The target is large ribosomal subunit protein eL8 from Archaeoglobus fulgidus: MYVRFEVPEDMQNEALSLLEKVRESGKVKKGTNETTKAVERGLAKLVYIAEDVDPPEIVAHLPLLCEEKNVPYIYVKSKNDLGRAVGIEVPCASAAIINEGELRKELGSLVEKIKGLQK

The starting design is a 75-residue minibinder: GRYSRSLEDERKIYRLLKRRYPEYVRIYEKTTSEERKRNIAGFLAEMLILETGYDKLSYSELIEFLIEVFKEYAQ

Backbone model:
Amino acid sequence: MYVRFEVPEDMQNEALSLLEKVRESGKVKKGTNETTKAVERGLAKLVYIAEDVDPPEIVAHLPLLCEEKNVPYIYVKSKNDLGRAVGIEVPCASAAIINEGELRKELGSLVEKIKGLQK
Amino acid sequence: GRYSRSLEDERKIYRLLKRRYPEYVRIYEKTTSEERKRNIAGFLAEMLILETGYDKLSYSELIEFLIEVFKEYAQ
């Protein structure tokens, strides 16, 4: 099972709202292949992973890769919600913020909250 | 072709998937559940749309097309 920690629903909603806003002023990678490449290349600042991915092998490498690369990551309940947040009409299993644009303080705050969950 | 699905188109997309997404192709070919195969085809369709700008088929149509592609080439 690739879900390694529990994320409160209000934090998930905060994270999805942030992703929507970053899409407009910053840079986002959408989909698991591009997300993985961004993490490997050290470009990802926050990774989103949907909890409802089946088979789990599609995203199971991401938590370990993010930990190896010291990249924050957060779970969201639904790949449909993640797809909507990144502005597509299809489900999205994972995504990454590459550049936060105008939302540096908001991203920093969220990342600190996420670090609190992983103890 | 406008509406046509051809063996050349299927072969081209299969080779593209193997080159770009080899791990997901392997997972698909190893999976025996039809529901899980459809889920994997959905993720491949998502990636094609997002990463290559694929626009010949809708998301639902692309899923069905990819399932057909694997039937022809997973044997």

The target site includes strand residue K30 and loop residue G31, which lead into a helix bearing T32, N33, E34 and T36. It also takes in a loop with V53, D54 and P55, the helical residues E57, I58, H61, K79 and V86, and a largely nonpolar loop with I88, V90, P91, C92 and A93.

Every structure and outcome here is computed, and none is measured. Each step changes the parent, meaning the best design so far. The first parent has no reliable placement on the target.

## Step 1: Positions 24, 46 and 59

The binder takes Y24->V, E46->Y and Y59->M, one in each helix, at positions with no assignable contacts. What is the effect on binding?

Prediction: Negative. The variant has no reliable placement either, so contacts cannot explain the decline. The parent stays.

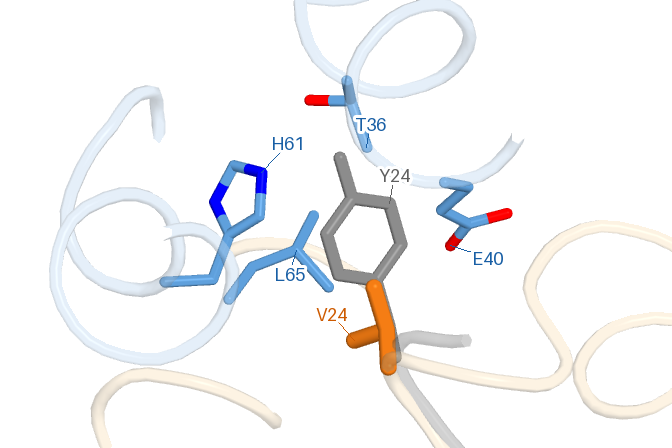
Y24->V near target T36, E40, H61 and L65, with the old binder laid onto the new pose, the old side chain gray, the new one orange and target residues blue. These views use one predicted model apiece and draw its polar contacts as dashes; some don't hold up in repeat predictions, and the text doesn't count them.

## Step 2: Position 57

Binder L57 sits in a loop, with no known partner on the target. Is L57->Y harmful or helpful?

Prediction: Neither, apparently. The aromatic ring leaves the docking just as uncertain, and the change is not kept.

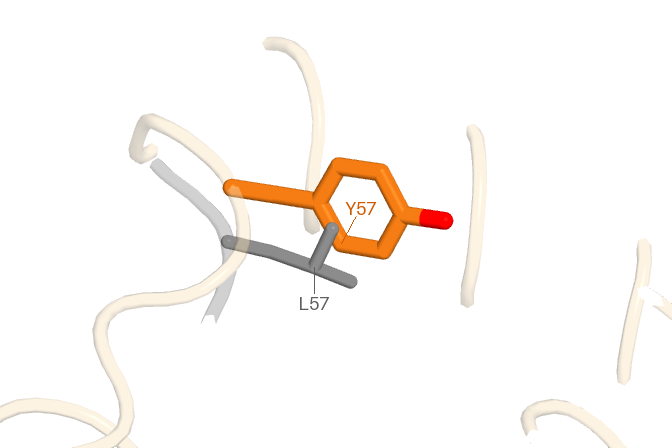
L57->Y, with no target residue close enough to draw.

## Step 3: Positions 39, 40 and 51

These positions lie in the binder's helix 2, whose contacts are undefined. Does it bind better with N39->H, I40->Y and E51->D?

Prediction: No, worse. With three changes and no dependable structure, the cause stays open. All are dropped.

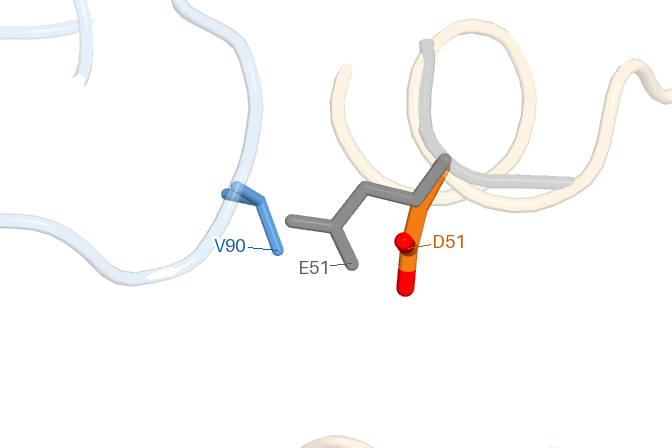
E51->D near target V90, with the old binder laid onto the new pose.

## Step 4: Positions 24 and 40

Y24->H and I40->K put more polar side chains into helices 1 and 2 of the still unplaced binder. How does that affect binding?

Prediction: Negatively. No trustworthy pose emerges to show why, and the starting design remains the parent.

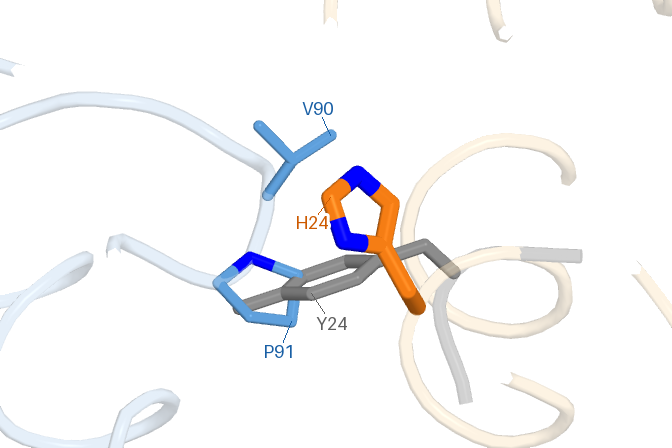
Y24->H near target V90 and P91, with the old binder overlaid on the new pose.

## Step 5: Position 31

Binder T31, in the loop after helix 1, has no assignable contacts. Does lengthening it with T31->Q hurt or help?

Prediction: It appears to help. The binder now takes a definite position, although Q31 makes no lasting contact with the target. The benefit may be indirect, perhaps through the loop's shape. Q31 is carried forward.

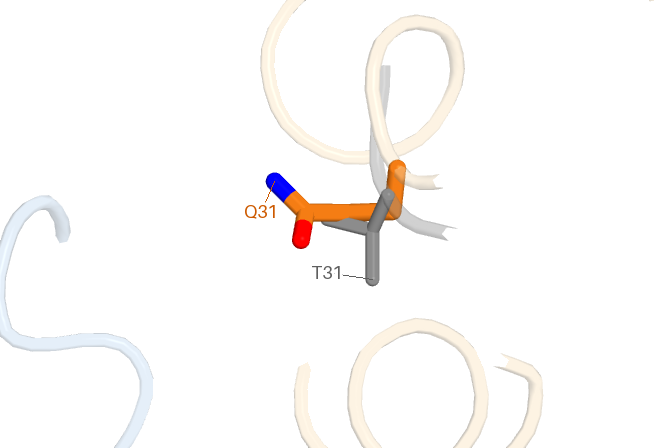
T31->Q, with no target residue near enough to show.

## Step 6: Position 23

Binder E23, in helix 1, has no steady partner on the target. Is binding better with E23->F?

Prediction: No, worse. F23 only grazes target E57, while binder R36 leaves target P55 and binder M47 leaves target N33. The ring seems to gain too little to offset those losses, so E23 stays.

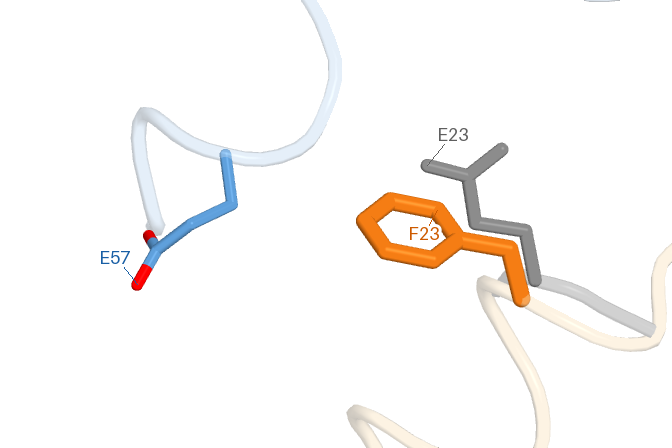
E23->F beside target E57.

## Step 7: Positions 22 and 59

Binder P22, in helix 1, makes no steady target contact, while Y59, in helix 3, rests on target V90 and P91. What is the effect of P22->G with Y59->F?

Prediction: Positive. G22 stays out of contact, F59 keeps both partners, and binder Y24 loses a hydrogen bond to the backbone of target I58. Phenylalanine may suit the nonpolar patch better, or removing proline may relax helix 1, but this step cannot separate the two. Both join the parent.

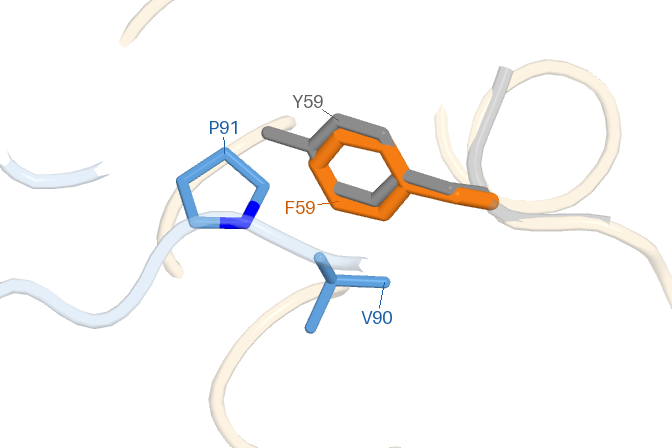
Y59->F against target V90 and P91.

## Step 8: Position 52

Binder T52, in helix 2, has no consistent contact with the target. Is T52->K harmful or helpful?

Prediction: Harmful, apparently. K52 finds no partner either. Binder R20 loses its salt bridge to target E34, and binder Y24 and M47 come away from target I58 and N33, respectively. The long, charged side chain may unsettle the nearby interface. T52 stays.

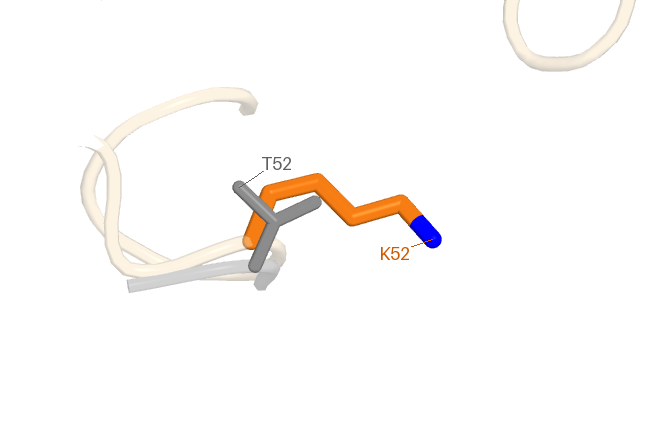
T52->K, with no target residue within drawing range.

## Step 9: Positions 20, 47 and 51

Binder R20, in helix 1, pairs with target E34. In helix 2, M47 touches target N33, while E51 lies against target G31, N33 and E34 and hydrogen-bonds to the backbone of T32, N33 and E34, despite E34's like charge. Does the binder do better with R20->W, M47->S and E51->N?

Prediction: No, far worse. It can no longer be placed reliably. All three old residues hold the same stretch of target, so replacing them together probably removes an anchor. The parent stands.

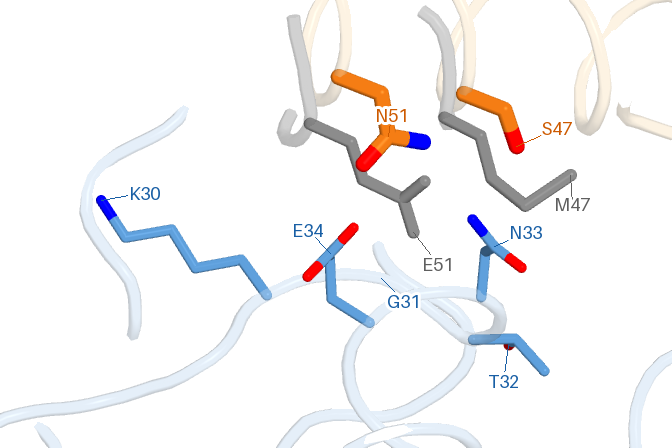
E51->N and M47->S with target K30, G31, T32, N33 and E34.

## Step 10: Positions 26, 51 and 59

Binder R26, in helix 1, has no steady partner, E51 holds the target backbone at T32 to E34, and F59 covers target V90 and P91. What do R26->D, E51->D and F59->Y do to binding?

Prediction: The effect is strongly negative. D26 makes no steady contact and Y59 keeps the same partners, but D51 loses the packing and hydrogen bonds while staying near target E34's negative charge. Among other shifts, binder R20 loses its salt bridge. Aspartate's shorter reach is a plausible cause, though not isolated here. None is kept.

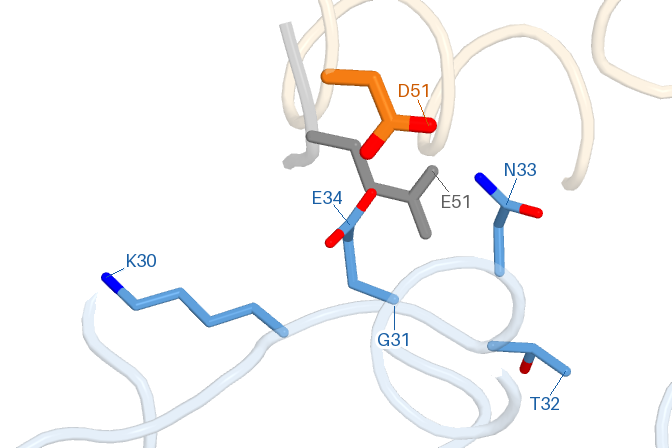
E51->D with target K30, G31, T32, N33 and E34.

## Step 11: Positions 24 and 59

Binder Y24 leans on target I58, and F59 on target V90 and P91. Is it harmful or helpful to exchange their ring types, with Y24->F and F59->Y?

Prediction: Harmful, it seems. Both rings keep their partners, and binder R36 gains contact with target D54, but binder M47 leaves target N33. Either the removed hydroxyl or the added one could be responsible. The parent is unchanged.

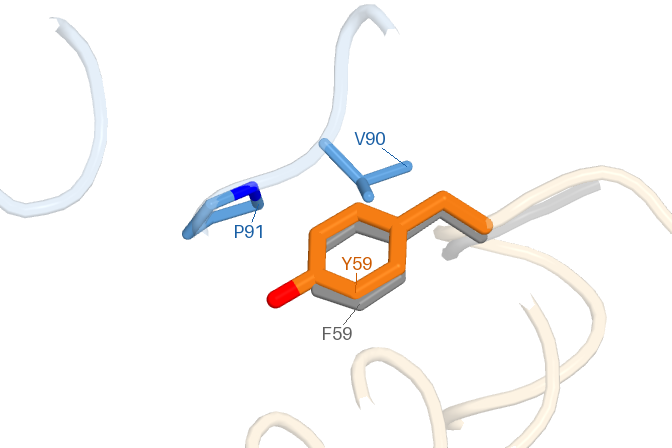
F59->Y against target V90 and P91.

## Step 12: Positions 20, 23 and 40

Binder R20 forms a salt bridge with target E34, E23 has no steady partner, and I40 touches target P55. Does the binder bind better with R20->E, E23->F and I40->V?

Prediction: Yes, far better. E20 makes a backbone hydrogen bond to target N33, F23 brushes target E57 and H61, and V40 meets both target P55 and I58. Binder Y24 gains target T32 and N33, and binder Q31 takes over from R36 in packing against target P55.

The smaller valine may let the binder settle closer, but no change can claim the credit alone. Since E23->F by itself ranks worse in step 6, it either depends on context or is outweighed here. All three are carried forward.

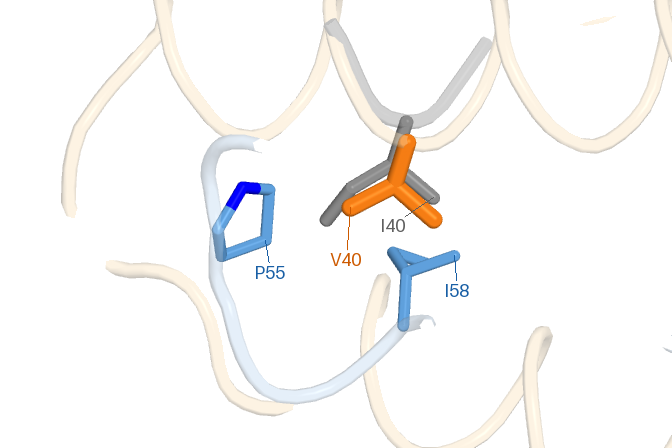
I40->V against target P55 and I58.

## Step 13: Position 10

Binder E10, in helix 1, makes no lasting contact with the target. What is the effect of E10->M?

Prediction: Positive. M10 makes none either, so the contacts do not explain the gain. Methionine might improve the binder's own packing. It joins the parent.

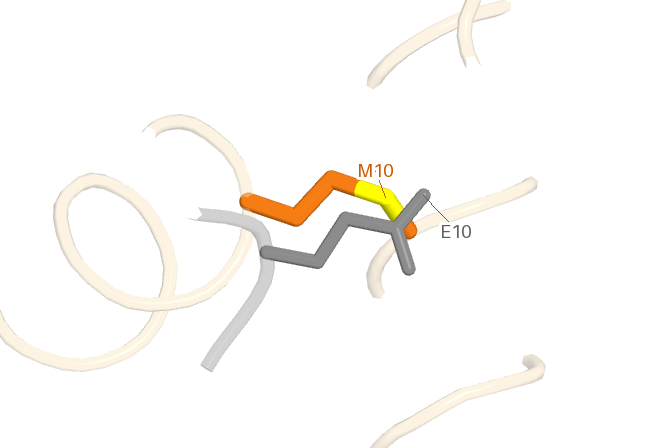
E10->M, with no target residue close enough to appear.

## Step 14: Position 27

Binder I27, in helix 1, lies against target E57 and I58. Does I27->H help or harm?

Prediction: It appears to harm. H27 keeps E57 but loses I58, and binder R36 replaces Q31 against target P55. A flat, polar ring probably fits the target's isoleucine less well than a branched hydrocarbon does. I27 stays.

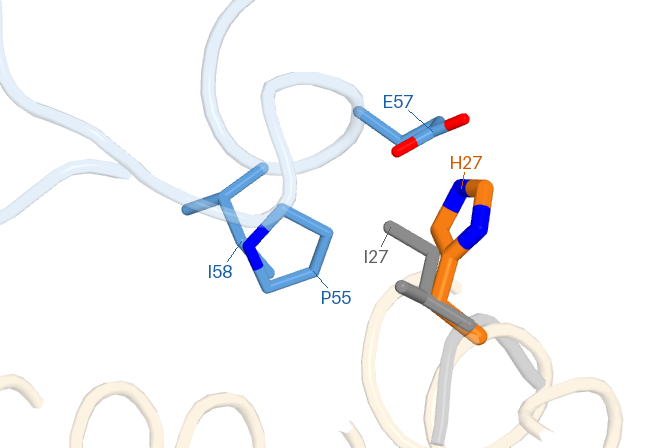
I27->H with target P55, E57 and I58.

## Step 15: Position 24

Binder Y24 now spans target T32, N33 and I58. Is binding better with Y24->V?

Prediction: No, far worse. This single change leaves the binder without a dependable pose. Valine is probably too short to bridge the two target helices as the ring does. Y24 stays.

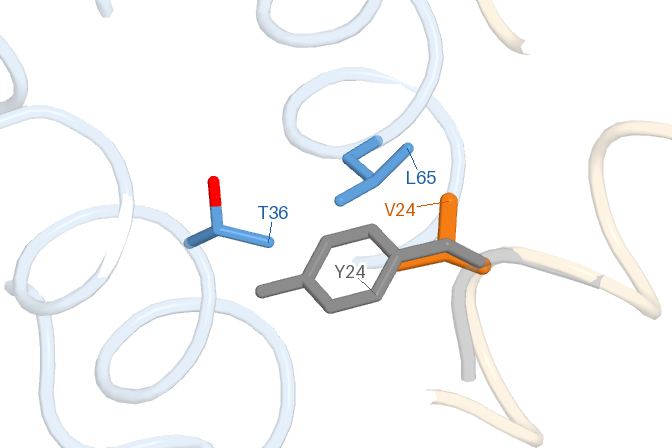
Y24->V near target T36 and L65, with the old binder laid onto the new pose.

## Step 16: Position 47

Binder M47 rests on target T32 and N33. What is the effect of M47->N on binding?

Prediction: Negative. N47 touches target G31 and hydrogen-bonds to the backbone of T32, and binder E46 gains a salt bridge to target K79. However, binder I27 and V40 both lose target I58, and binder F43 trades target V53 for T32. The new polar contacts apparently do not repay the lost nonpolar packing. M47 stays.

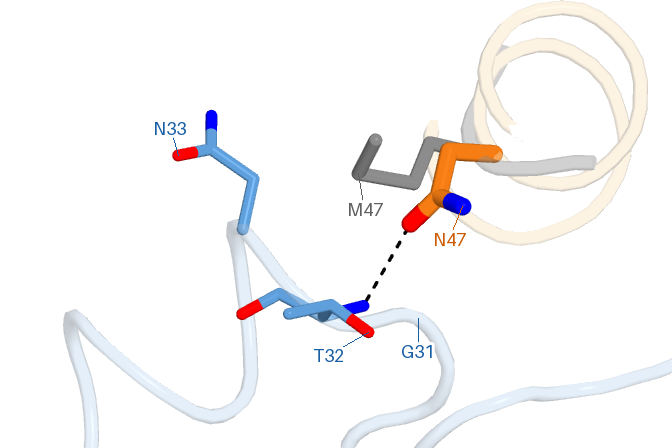
M47->N with target G31, T32 and N33.

## Step 17: Positions 24, 31 and 51

Binder Y24 touches target T32, N33 and I58, Q31 touches target P55, and E51 holds the target backbone at T32 to E34. Are Y24->F, Q31->T and E51->D together harmful or helpful?

Prediction: Very harmful, apparently. F24 keeps its partners, but T31 lets go of P55, and D51 retains only its unfavorable closeness to E34. Binder E20, M47 and I49 also lose contacts. The lost hydrogen bonds at position 51 look the likeliest cause, though the other changes may contribute. All are dropped.

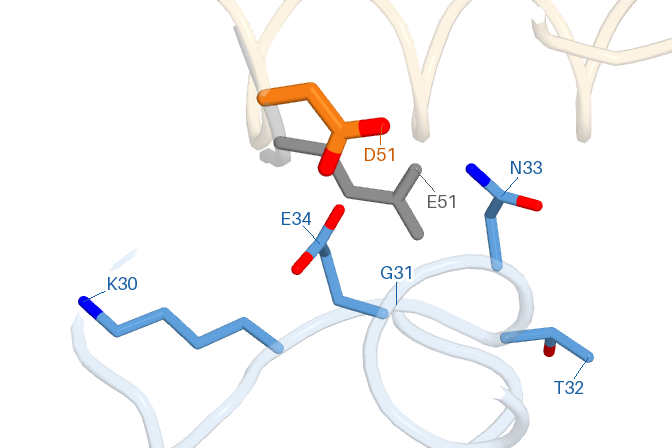
E51->D beside target K30, G31, T32, N33 and E34.

## Step 18: Position 51

Binder E51 sits against target G31, N33 and E34, with its hydrogen bonds to the backbone in place. Does the binder bind better with E51->D alone?

Prediction: No, far worse. D51 loses those interactions yet stays near E34's charge. Binder E20, Y24 and I27 also lose target N33, T32 and I58, respectively. The side chain's charge is unchanged, which points to length. Glutamate probably reaches the free backbone NH groups at the start of the target helix, while aspartate, one methylene shorter, cannot. E51 stays.

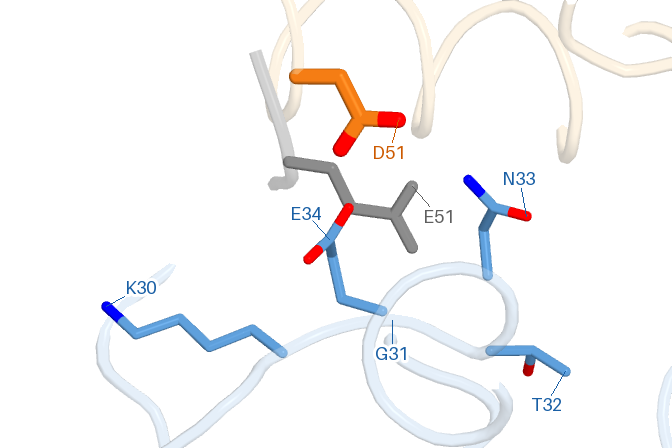
E51->D near target K30, G31, T32, N33 and E34.

## What the target wants

The best design is the one from step 13, which carries E10->M, R20->E, P22->G, E23->F, T31->Q, I40->V and Y59->F. It has a confidently modelled interface and is predicted to bind far better than the start.

Its sequence is: GRYSRSLEDMRKIYRLLKREYGFYVRIYEKQTSEERKRNVAGFLAEMLILETGYDKLSFSELIEFLIEVFKEYAQ

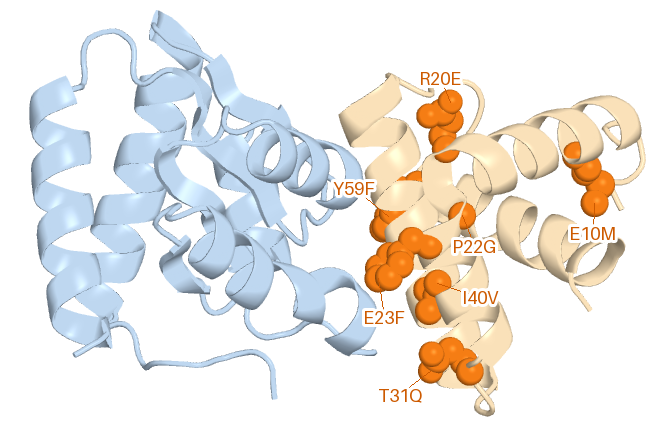
The whole final complex, with the target pale blue, the binder pale orange and side chains that differ from the start as orange spheres.

The predictions most clearly favor glutamate at binder position 51, long enough to hydrogen-bond to the target backbone at T32 to E34, and tyrosine at 24, spanning target T32, N33 and I58. Around these they favor nonpolar packing, with methionine at 47 against target T32 and N33 and isoleucine at 27 against target E57 and I58. Valine at 40, on target P55 and I58, and phenylalanine at 59, on target V90 and P91, fit that pattern, though their support comes only from combined changes.

Helix 2 supplies much of the remaining modelled interface, through residues never varied alone. Binder R36 and N39 make polar contacts with target D54, F43 lies against target V53, I58, K79 and A93, and E46, I49 and L50 cover the target loop from I88 to A93.

The predictions disfavor shortening binder E51, replacing the ring at 24 with a small side chain, putting polar histidine at 27 or asparagine at 47, and placing lysine at 52. They also favor Q31 and M10, neither of which makes a steady target contact when introduced, so positions outside the contact surface deserve attention too.